Designing a minibinder against a nucleoplasmin-like domain

A valine that offers its backbone to an incoming strand marks this site on the target, a nucleoplasmin-like domain from Pentapetalae. The binder is an 88-residue minibinder. Every complex described here is a computed model, and every outcome is a prediction rather than a measurement.

Target sequence: MEFWGVEVKAGETFKVELEPGRYLHLSQATLGESKKKGNESVPIFLKFNDQKLVLGTLSPVNFPQISFDLVFEKEFELSHNWKNGSLYFCGYTSFMDDDEYP

Starting binder: SAESFDVDRENLKRLLDRFEAFAKALAASNPDIDLVEFGRYFSERKNSYFLRAAFRNRKTGKSMALEQQARRLPDGRFMPRPIRIFEA

Computed backbone of the complex, before any changes:
Amino acid sequence: MEFWGVEVKAGETFKVELEPGRYLHLSQATLGESKKKGNESVPIFLKFNDQKLVLGTLSPVNFPQISFDLVFEKEFELSHNWKNGSLYFCGYTSFMDDDEYP
Amino acid sequence: SAESFDVDRENLKRLLDRFEAFAKALAASNPDIDLVEFGRYFSERKNSYFLRAAFRNRKTGKSMALEQQARRLPDGRFMPRPIRIFEA
């Protein structure tokens, strides 16, 4: 089990690639430091299976972070439309085990 | 008579409600996807409930699913594992 984290800058799309037999647990998304004062809504975009989804919505004052309990076994992409800073994502990766479901 | 292990029905209901709420919130945040199937089944081999929600994109026809395993404990409660996202 290894810590995983990424910064996704304004206008950036980050592709998460997984080695065969590994999974990624997405645990949290957080707004970084803002360039401007504001409380704008910041959707988190997930692209999975060629579908772009809103996974959750952040805001600087009221909801600067959101927790997840999601496992990905295939590649996906993360992006956002916040112009005032980066989003930070964290979680962990590990190997899938045949005994994962005892 | 039922000599089987007790099931904590309130614990199970809370797990089902929480999973359903998440699945519905995902669909509500994404106008192009529909929650087209929602169900559960018990696996004797895994001693677990499996909760499943399937989604279909109205514009592309593509599918996606969420699945959560909840393992039965000796006291009849269920321990949920993280929600898996995958192609349906």
């Amino acid at each position: 089990m290894e810590f995983w984290g990424v910064e996704v800058k304004a206008g950036e799309t980050f592709k998460v690639e997984l080695e065969p037999g590994r999974y990624l647990h997405l645990s949290q998304a957080t707004l970084g430091e803002s360039k401007k004062k504001g409380n704008e809504s910041v959707p988190i975009f997930l692209k999975f299976n060629d579908q772009k989804l809103v996974l959750g919505t952040l805001s600087p004052v009221n909801f600067p972070q959101i927790s997840f309990d999601l496992v990905f076994e295939k590649e996906f992409e993360l992006s956002h439309n916040w112009k005032n800073g980066s989003l930070y994502f964290c979680g962990y990766t590990s190997f899938m085990d045949d005994d994962e479901y005892p | 008579s039922a000599e089987s292990f007790d099931v904590d029905r309130e614990n199970l209901k809370r797990l089902l409600d929480r999973f359903e709420a998440f699945a519905k919130a995902l669909a509500a945040s994404n106008p192009d996807i529909d929650l087209v199937e929602f169900g559960r089944y018990f696996s004797e081999r895994k001693n677990s409930y499996f909760l499943r929600a399937a989604f279909r994109n109205r514009k592309t026809g593509k599918s996606m699913a969420l699945e959560q395993q909840a393992r039965r404990l000796p006291d009849g409660r269920f321990m949920p594992r993280p929600i898996r996202i995958f192609e349906a």

That valine is target Val71, and binder Ile83 and Ile85, in the fifth strand, pair with it through backbone hydrogen bonds. Elsewhere, binder Asn30 meets target Leu53 and Val54, while the binder's third strand lies against target Phe48, Asp50 and Gln51. Each trial makes replacements in the parent sequence, meaning the best design so far.

1. Carrying M64W+Q69Y+I83A, the binder forms a weaker predicted interaction with the target than the parent sequence does. Binder Ala83 keeps the backbone bonds to target Asp69 and Val71 but loses the isoleucine's packing against target Leu70. In the third strand, Trp64 holds target Leu53 but gives up Phe48, while Tyr69 rests on target Tyr101 as the glutamine did. Lost hydrophobic contact is the likely cost, though no replacement is tested alone.

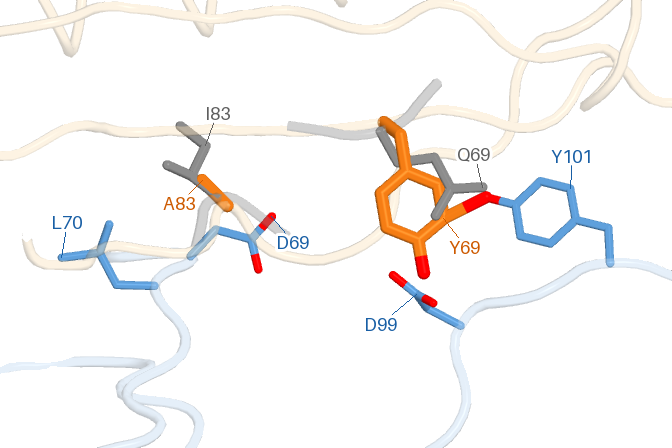
I83A and Q69Y, with old side chains in gray, new ones in orange, and target Asp69, Leu70, Asp99 and Tyr101 in blue. In every panel, a dashed line is a polar contact in that particular model; the text goes by what most predictions agree on, which may be fewer bonds.

2. The K62N+Q69F+P82N form of the binder is predicted to grip the target less tightly. In the third strand, Asn62 still lies against target Gln51 but cannot make the lysine's salt bridge to target Asp50, and Phe69 leaves target Tyr101. In the loop before the fifth strand, Asn82 keeps target Asp69 and Val71 but loses His25. Any of these losses could contribute.

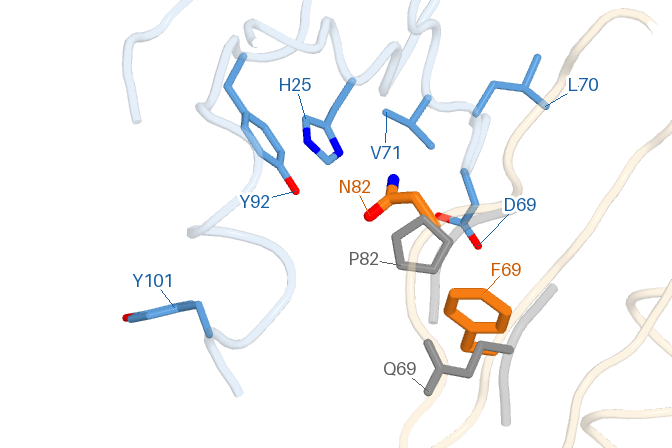
P82N and Q69F with target His25, Asp69, Val71 and Tyr101.

3. Upon K46L, the complex is predicted to form about as readily. Binder Lys46 sits in a loop and only grazes target Pro102, and the leucine finds no lasting contact. The parent sequence stays.

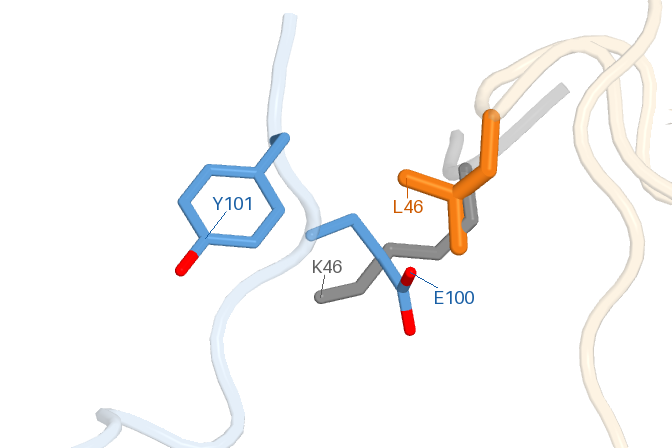
K46L with target Glu100 and Tyr101.

4. The binder is next modified through K46D, and its computed affinity holds roughly steady. Aspartate also makes no lasting contact, and the parent sequence is kept. Since positive, hydrophobic and negative side chains fare alike, this loop position seems to contribute little.

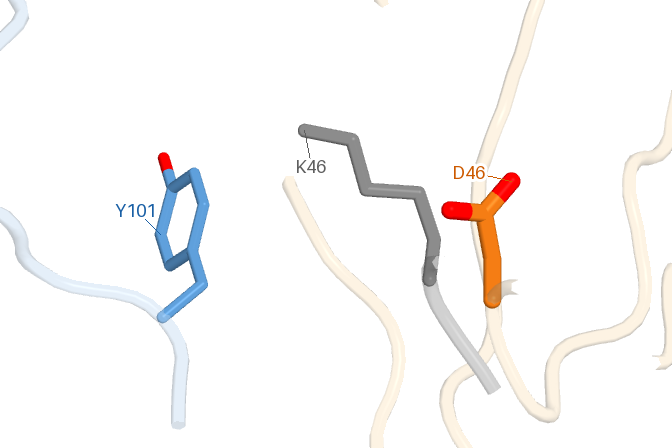
K46D with target Tyr101.

5. With A2P+R56F+M64I, the binder is expected to bind more tightly, and this becomes the parent sequence. Binder Met64 lay against target Phe48 and Leu53, whereas Ile64 lies against Gln51 and Leu53. A β-branched side chain suits a strand and may fit this patch better. Positions 2, in the first helix, and 56, in the second strand, stay off the target, but could share the credit through effects on the fold.

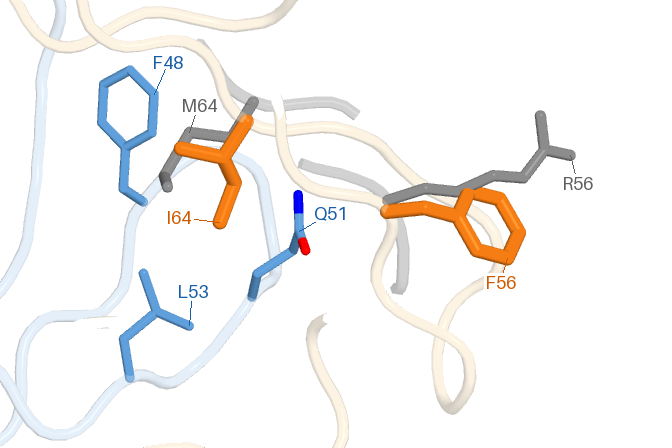
M64I and R56F with target Phe48, Gln51 and Leu53.

6. Carrying R81T, the binder forms a stronger predicted interaction than the parent sequence, and the replacement is carried forward. In the parent, this loop arginine hydrogen-bonds to the backbone of target Asp99 and leans on target Tyr101. The threonine merely brushes target Asp69, so the contacts do not explain the gain.

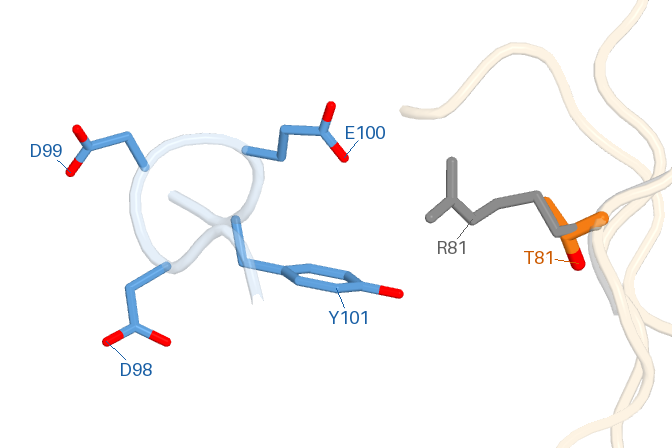
R81T with target Asp98, Asp99, Glu100 and Tyr101.

7. The E3D+F50I+T81R form grips the target about as tightly in the model and is not adopted. The restored Arg81 only skims target Asp69 and Tyr101, while binder positions 3, in the first helix, and 50, in the second strand, have no steady contact before or after. Those replacements may offset the arginine's return, but the contacts cannot tell us.

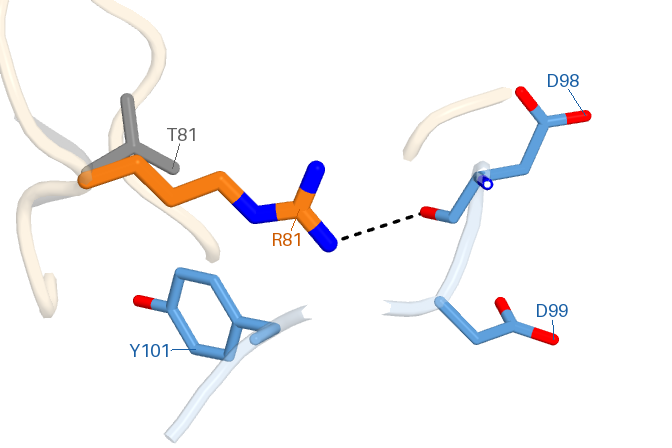
T81R with target Asp98, Asp99 and Tyr101.

8. Upon Q69N+T81I+I85K, the complex is predicted to form far less readily. Binder Ile85 paired with target Val71 and packed against target Phe72, whereas the lysine hardly reaches Val71. Binder Asn69 loses a faint contact with target Tyr101, against which Ile81 now settles. The binder shifts, its Asn57 and Thr60 no longer rest on target Gln51, and its Lys62 loses a bond to the backbone of target Asn49. A charge at a hydrophobic position is the likeliest cause, though it is not isolated.

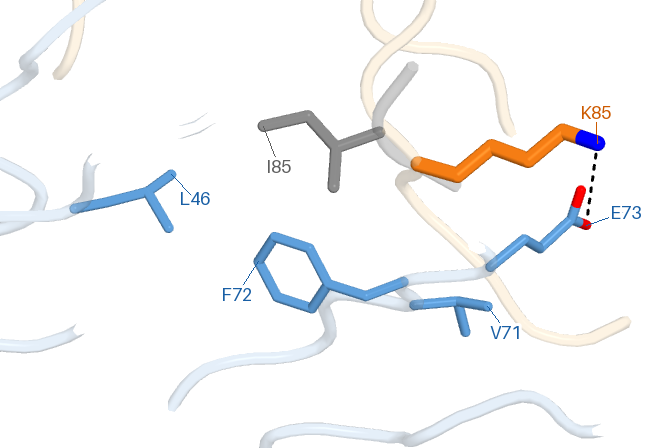
I85K with target Leu46, Val71, Phe72 and Glu73.

9. When the binder is modified through F50D+T60N+I85R, its predicted affinity falls sharply. Binder Arg85 holds neither target Val71 nor Phe72, loop residue Asn60 loses the threonine's hydrogen bond to target Gln51, and position 50 remains off the target. The binder moves, bringing its Phe86 onto target Leu46 and Phe48 but giving up the salt bridge to target Asp50 and packing at His25 and Gln51. Again the result suggests, without proving, that position 85 tolerates a long cation poorly.

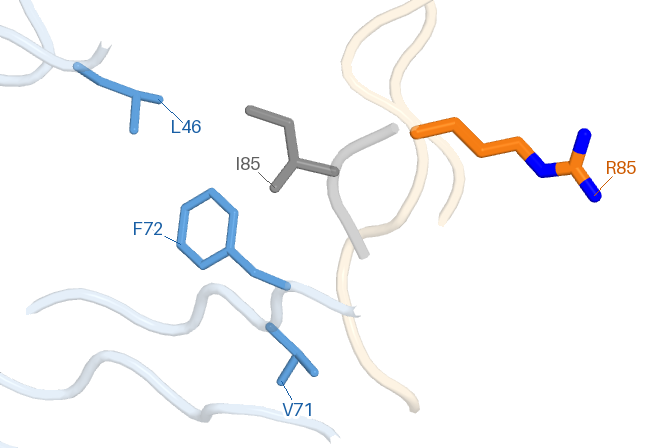
I85R with target Leu46, Val71 and Phe72.

10. With K62I, the binder is expected to bind less tightly. Isoleucine preserves the packing against target Gln51, but the salt bridge to target Asp50 and the hydrogen bond to the backbone of target Asn49 disappear. Binder Ser63 also loses its backbone bond to Gln51. As in trial 2, packing alone seems a poor substitute for the lysine's charged tip beside this acidic loop.

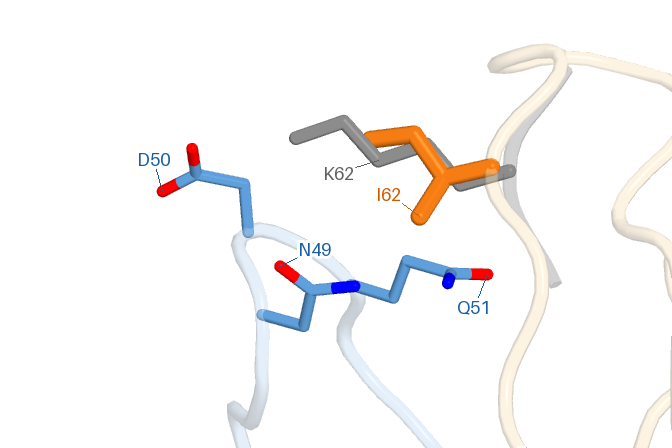
K62I with target Asn49, Asp50 and Gln51.

11. Carrying E87K, the binder forms a weaker modelled interaction than the parent sequence. This fifth-strand residue still touches target Asn49 but no longer hydrogen-bonds to it, and the bonds from binder Thr60 to target Gln51 and binder Lys62 to target Asn49 go too. Glu87 paired with target Lys74 in the starting design, so charge repulsion may add to the cost.

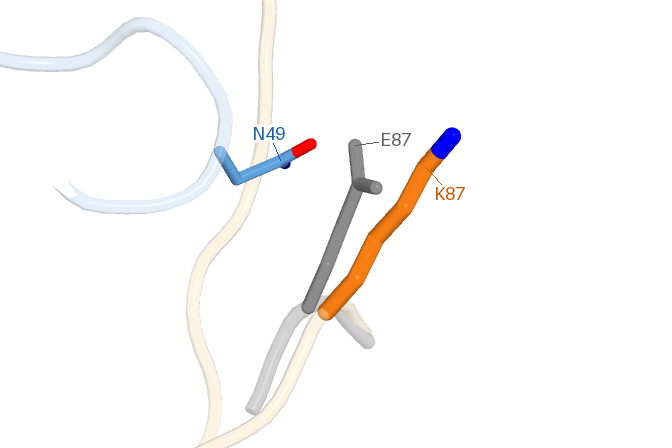
E87K with target Asn49.

12. The L26A+R45D+F50V form is predicted to grip the target far less tightly. In the first helix, Ala26 gains a backbone bond to target Val54, which the leucine only grazed. Binder loop residue 45 loses its light touch on target Pro102, and position 50 still makes no contact. The binder shifts, however, and its Asn30 abandons target Leu53 and Val54 for the backbone of Lys52. New contacts with target Gln51 apparently do not compensate. Perhaps Leu26 supports the fold that positions Asn30, although the other replacements may contribute.

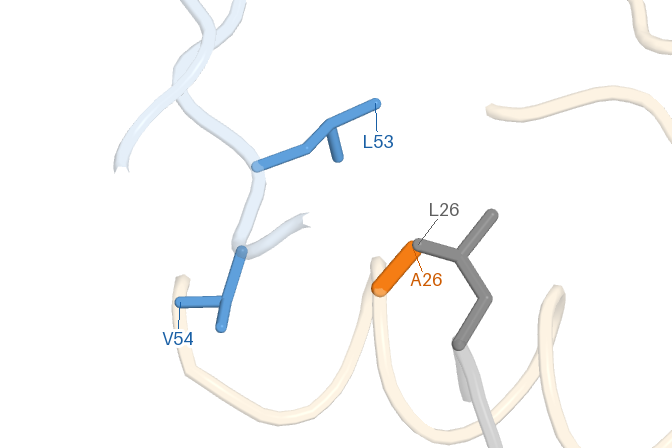
L26A with target Leu53 and Val54.

13. Upon F50I+A65G+P80A, the complex is predicted to form more readily, and all three replacements enter the parent sequence. These positions, in the second, third and fourth strands, have no steady target contact before or after. Elsewhere, binder Ile85 gains packing against target Phe48 and binder Glu87 a salt bridge with target Lys74, while binder Lys62 loses its bond to target Asn49. The effect looks indirect, perhaps a better seating of the fifth strand, and cannot be assigned to one replacement.

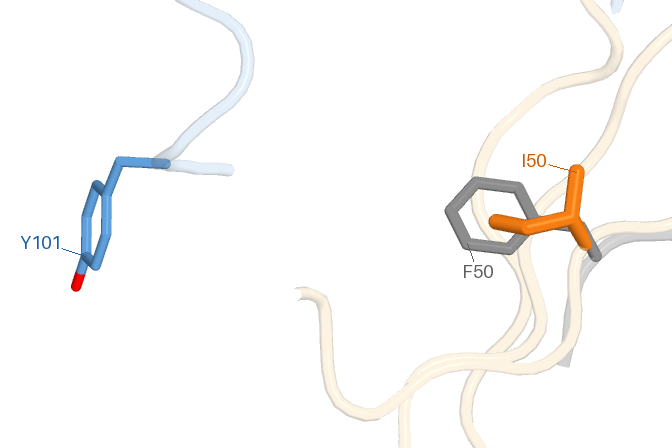
F50I with target Tyr101.

14. Modified through E3D, the binder holds about steady in predicted affinity. Neither acid engages the target from this spot in the first helix, so shortening the side chain has little to disturb. The parent sequence stays.

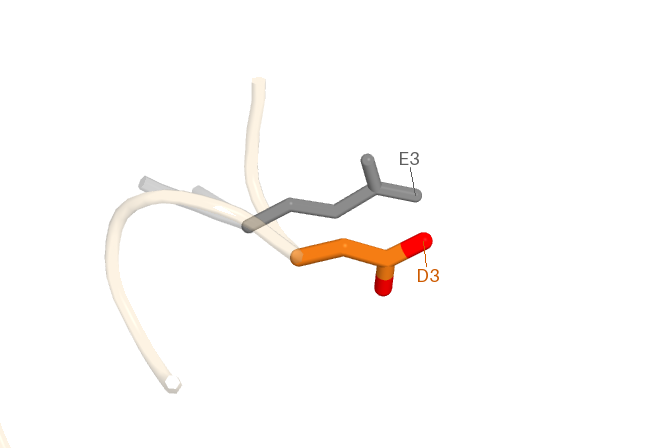
E3D, with no target residue near enough to be drawn.

15. With N30K+I64Q+F86Y, the binder is expected to bind far less tightly. In the parent, loop residue Asn30 bonds to the backbone of target Val54 and lies against Leu53 and Val54, binder Ile64 covers target Gln51 and Leu53, and binder Phe86 brushes target Phe48. The variant cannot be placed reliably on the target, so its contacts are unknown. Disturbing both positions 30 and 64 around target Leu53 is a plausible cause.

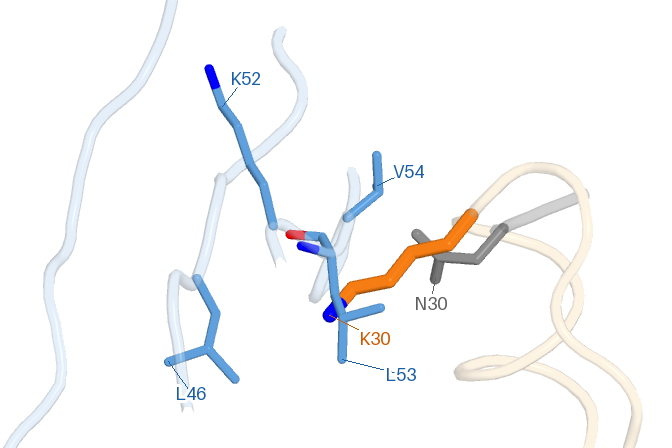
N30K, with the variant laid onto the parent's pose, beside target Leu46, Lys52, Leu53 and Val54.

16. Carrying F22N+N30H+R45A, the binder forms a much weaker predicted interaction than the parent sequence. In the first helix, Asn22 loses the phenylalanine's packing against target Leu70. Binder His30 keeps target Leu53 but bonds to the backbone of Lys52 instead of Val54, and position 45 is off the target either way. Binder Thr60, Lys62 and Ser63 lose contacts with target Gln51, though new ones appear at target Phe48 and Asn49. The replacements at 22 and 30 are both reasonable suspects.

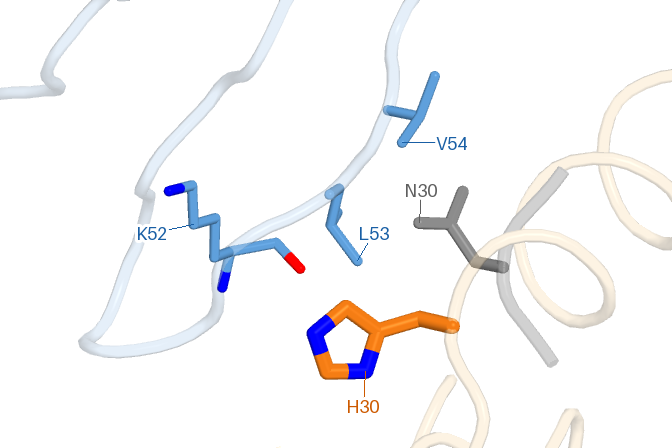
N30H with target Lys52, Leu53 and Val54.

17. The F5R form is predicted to grip the target about as tightly, and the parent sequence is kept. Neither side chain makes lasting contact from this position in the first helix, which may be why so large a chemical change matters so little.

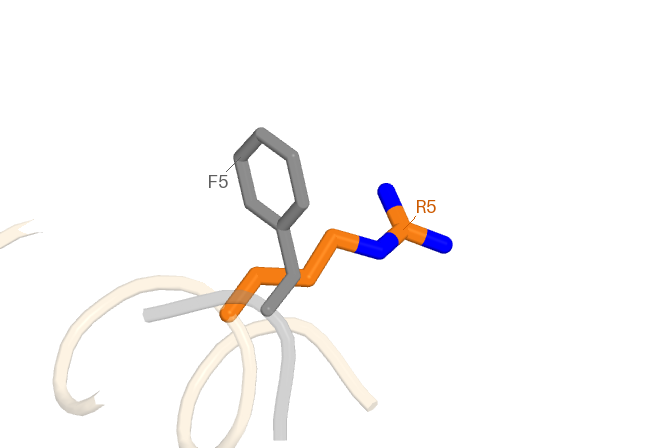
F5R, with no target residue near enough to be drawn.

The best design is that of trial 13, carrying A2P+F50I+R56F+M64I+A65G+P80A+R81T. It is predicted to bind far better than the starting design, and its interface is modelled with confidence.

Final binder: SPESFDVDRENLKRLLDRFEAFAKALAASNPDIDLVEFGRYFSERKNSYILRAAFFNRKTGKSIGLEQQARRLPDGRFMATPIRIFEA

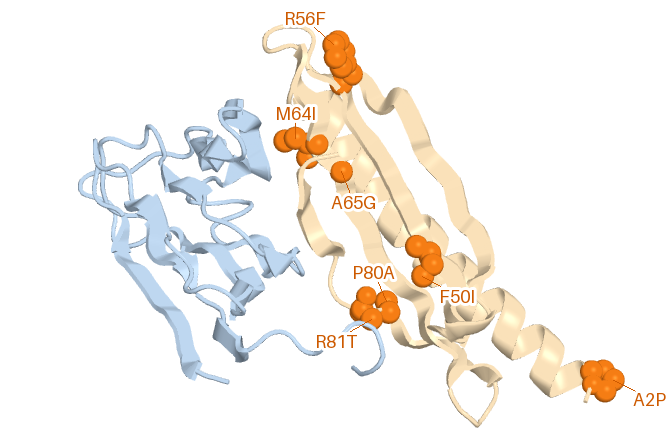
The final complex, with the target in pale blue, the binder in pale orange, and side chains that differ from the start as orange spheres.

The predictions favor a binder that pairs its fifth strand with the backbone of target Asp69 and Val71 and covers the neighboring surface with nonpolar side chains: Pro82 on target His25, Ile83 and Phe22 on target Leu70, and Ile85 on target Phe48 and Phe72. Around target Leu53, they favor isoleucine at binder position 64 and an asparagine at 30 that reaches the backbone of target Val54. Polar contacts complete the site, with binder Asn57, Thr60 and Ser63 bonding to target Gln51, a positive side chain at 62 facing target Asp50, and a negative one at 87 facing target Asn49 and Lys74.

Single replacements support threonine over arginine at 81, and argue against removing the charge at 62 or reversing it at 87. Combined replacements argue, less directly, against a cation at 85, a larger residue at 30, or trimming the hydrophobic side chains at 22, 26 and 83. Binder positions 3, 5 and 46 tolerate what was tried, while other positions away from the target are worth varying, since predicted binding can improve without replacing any contact residue.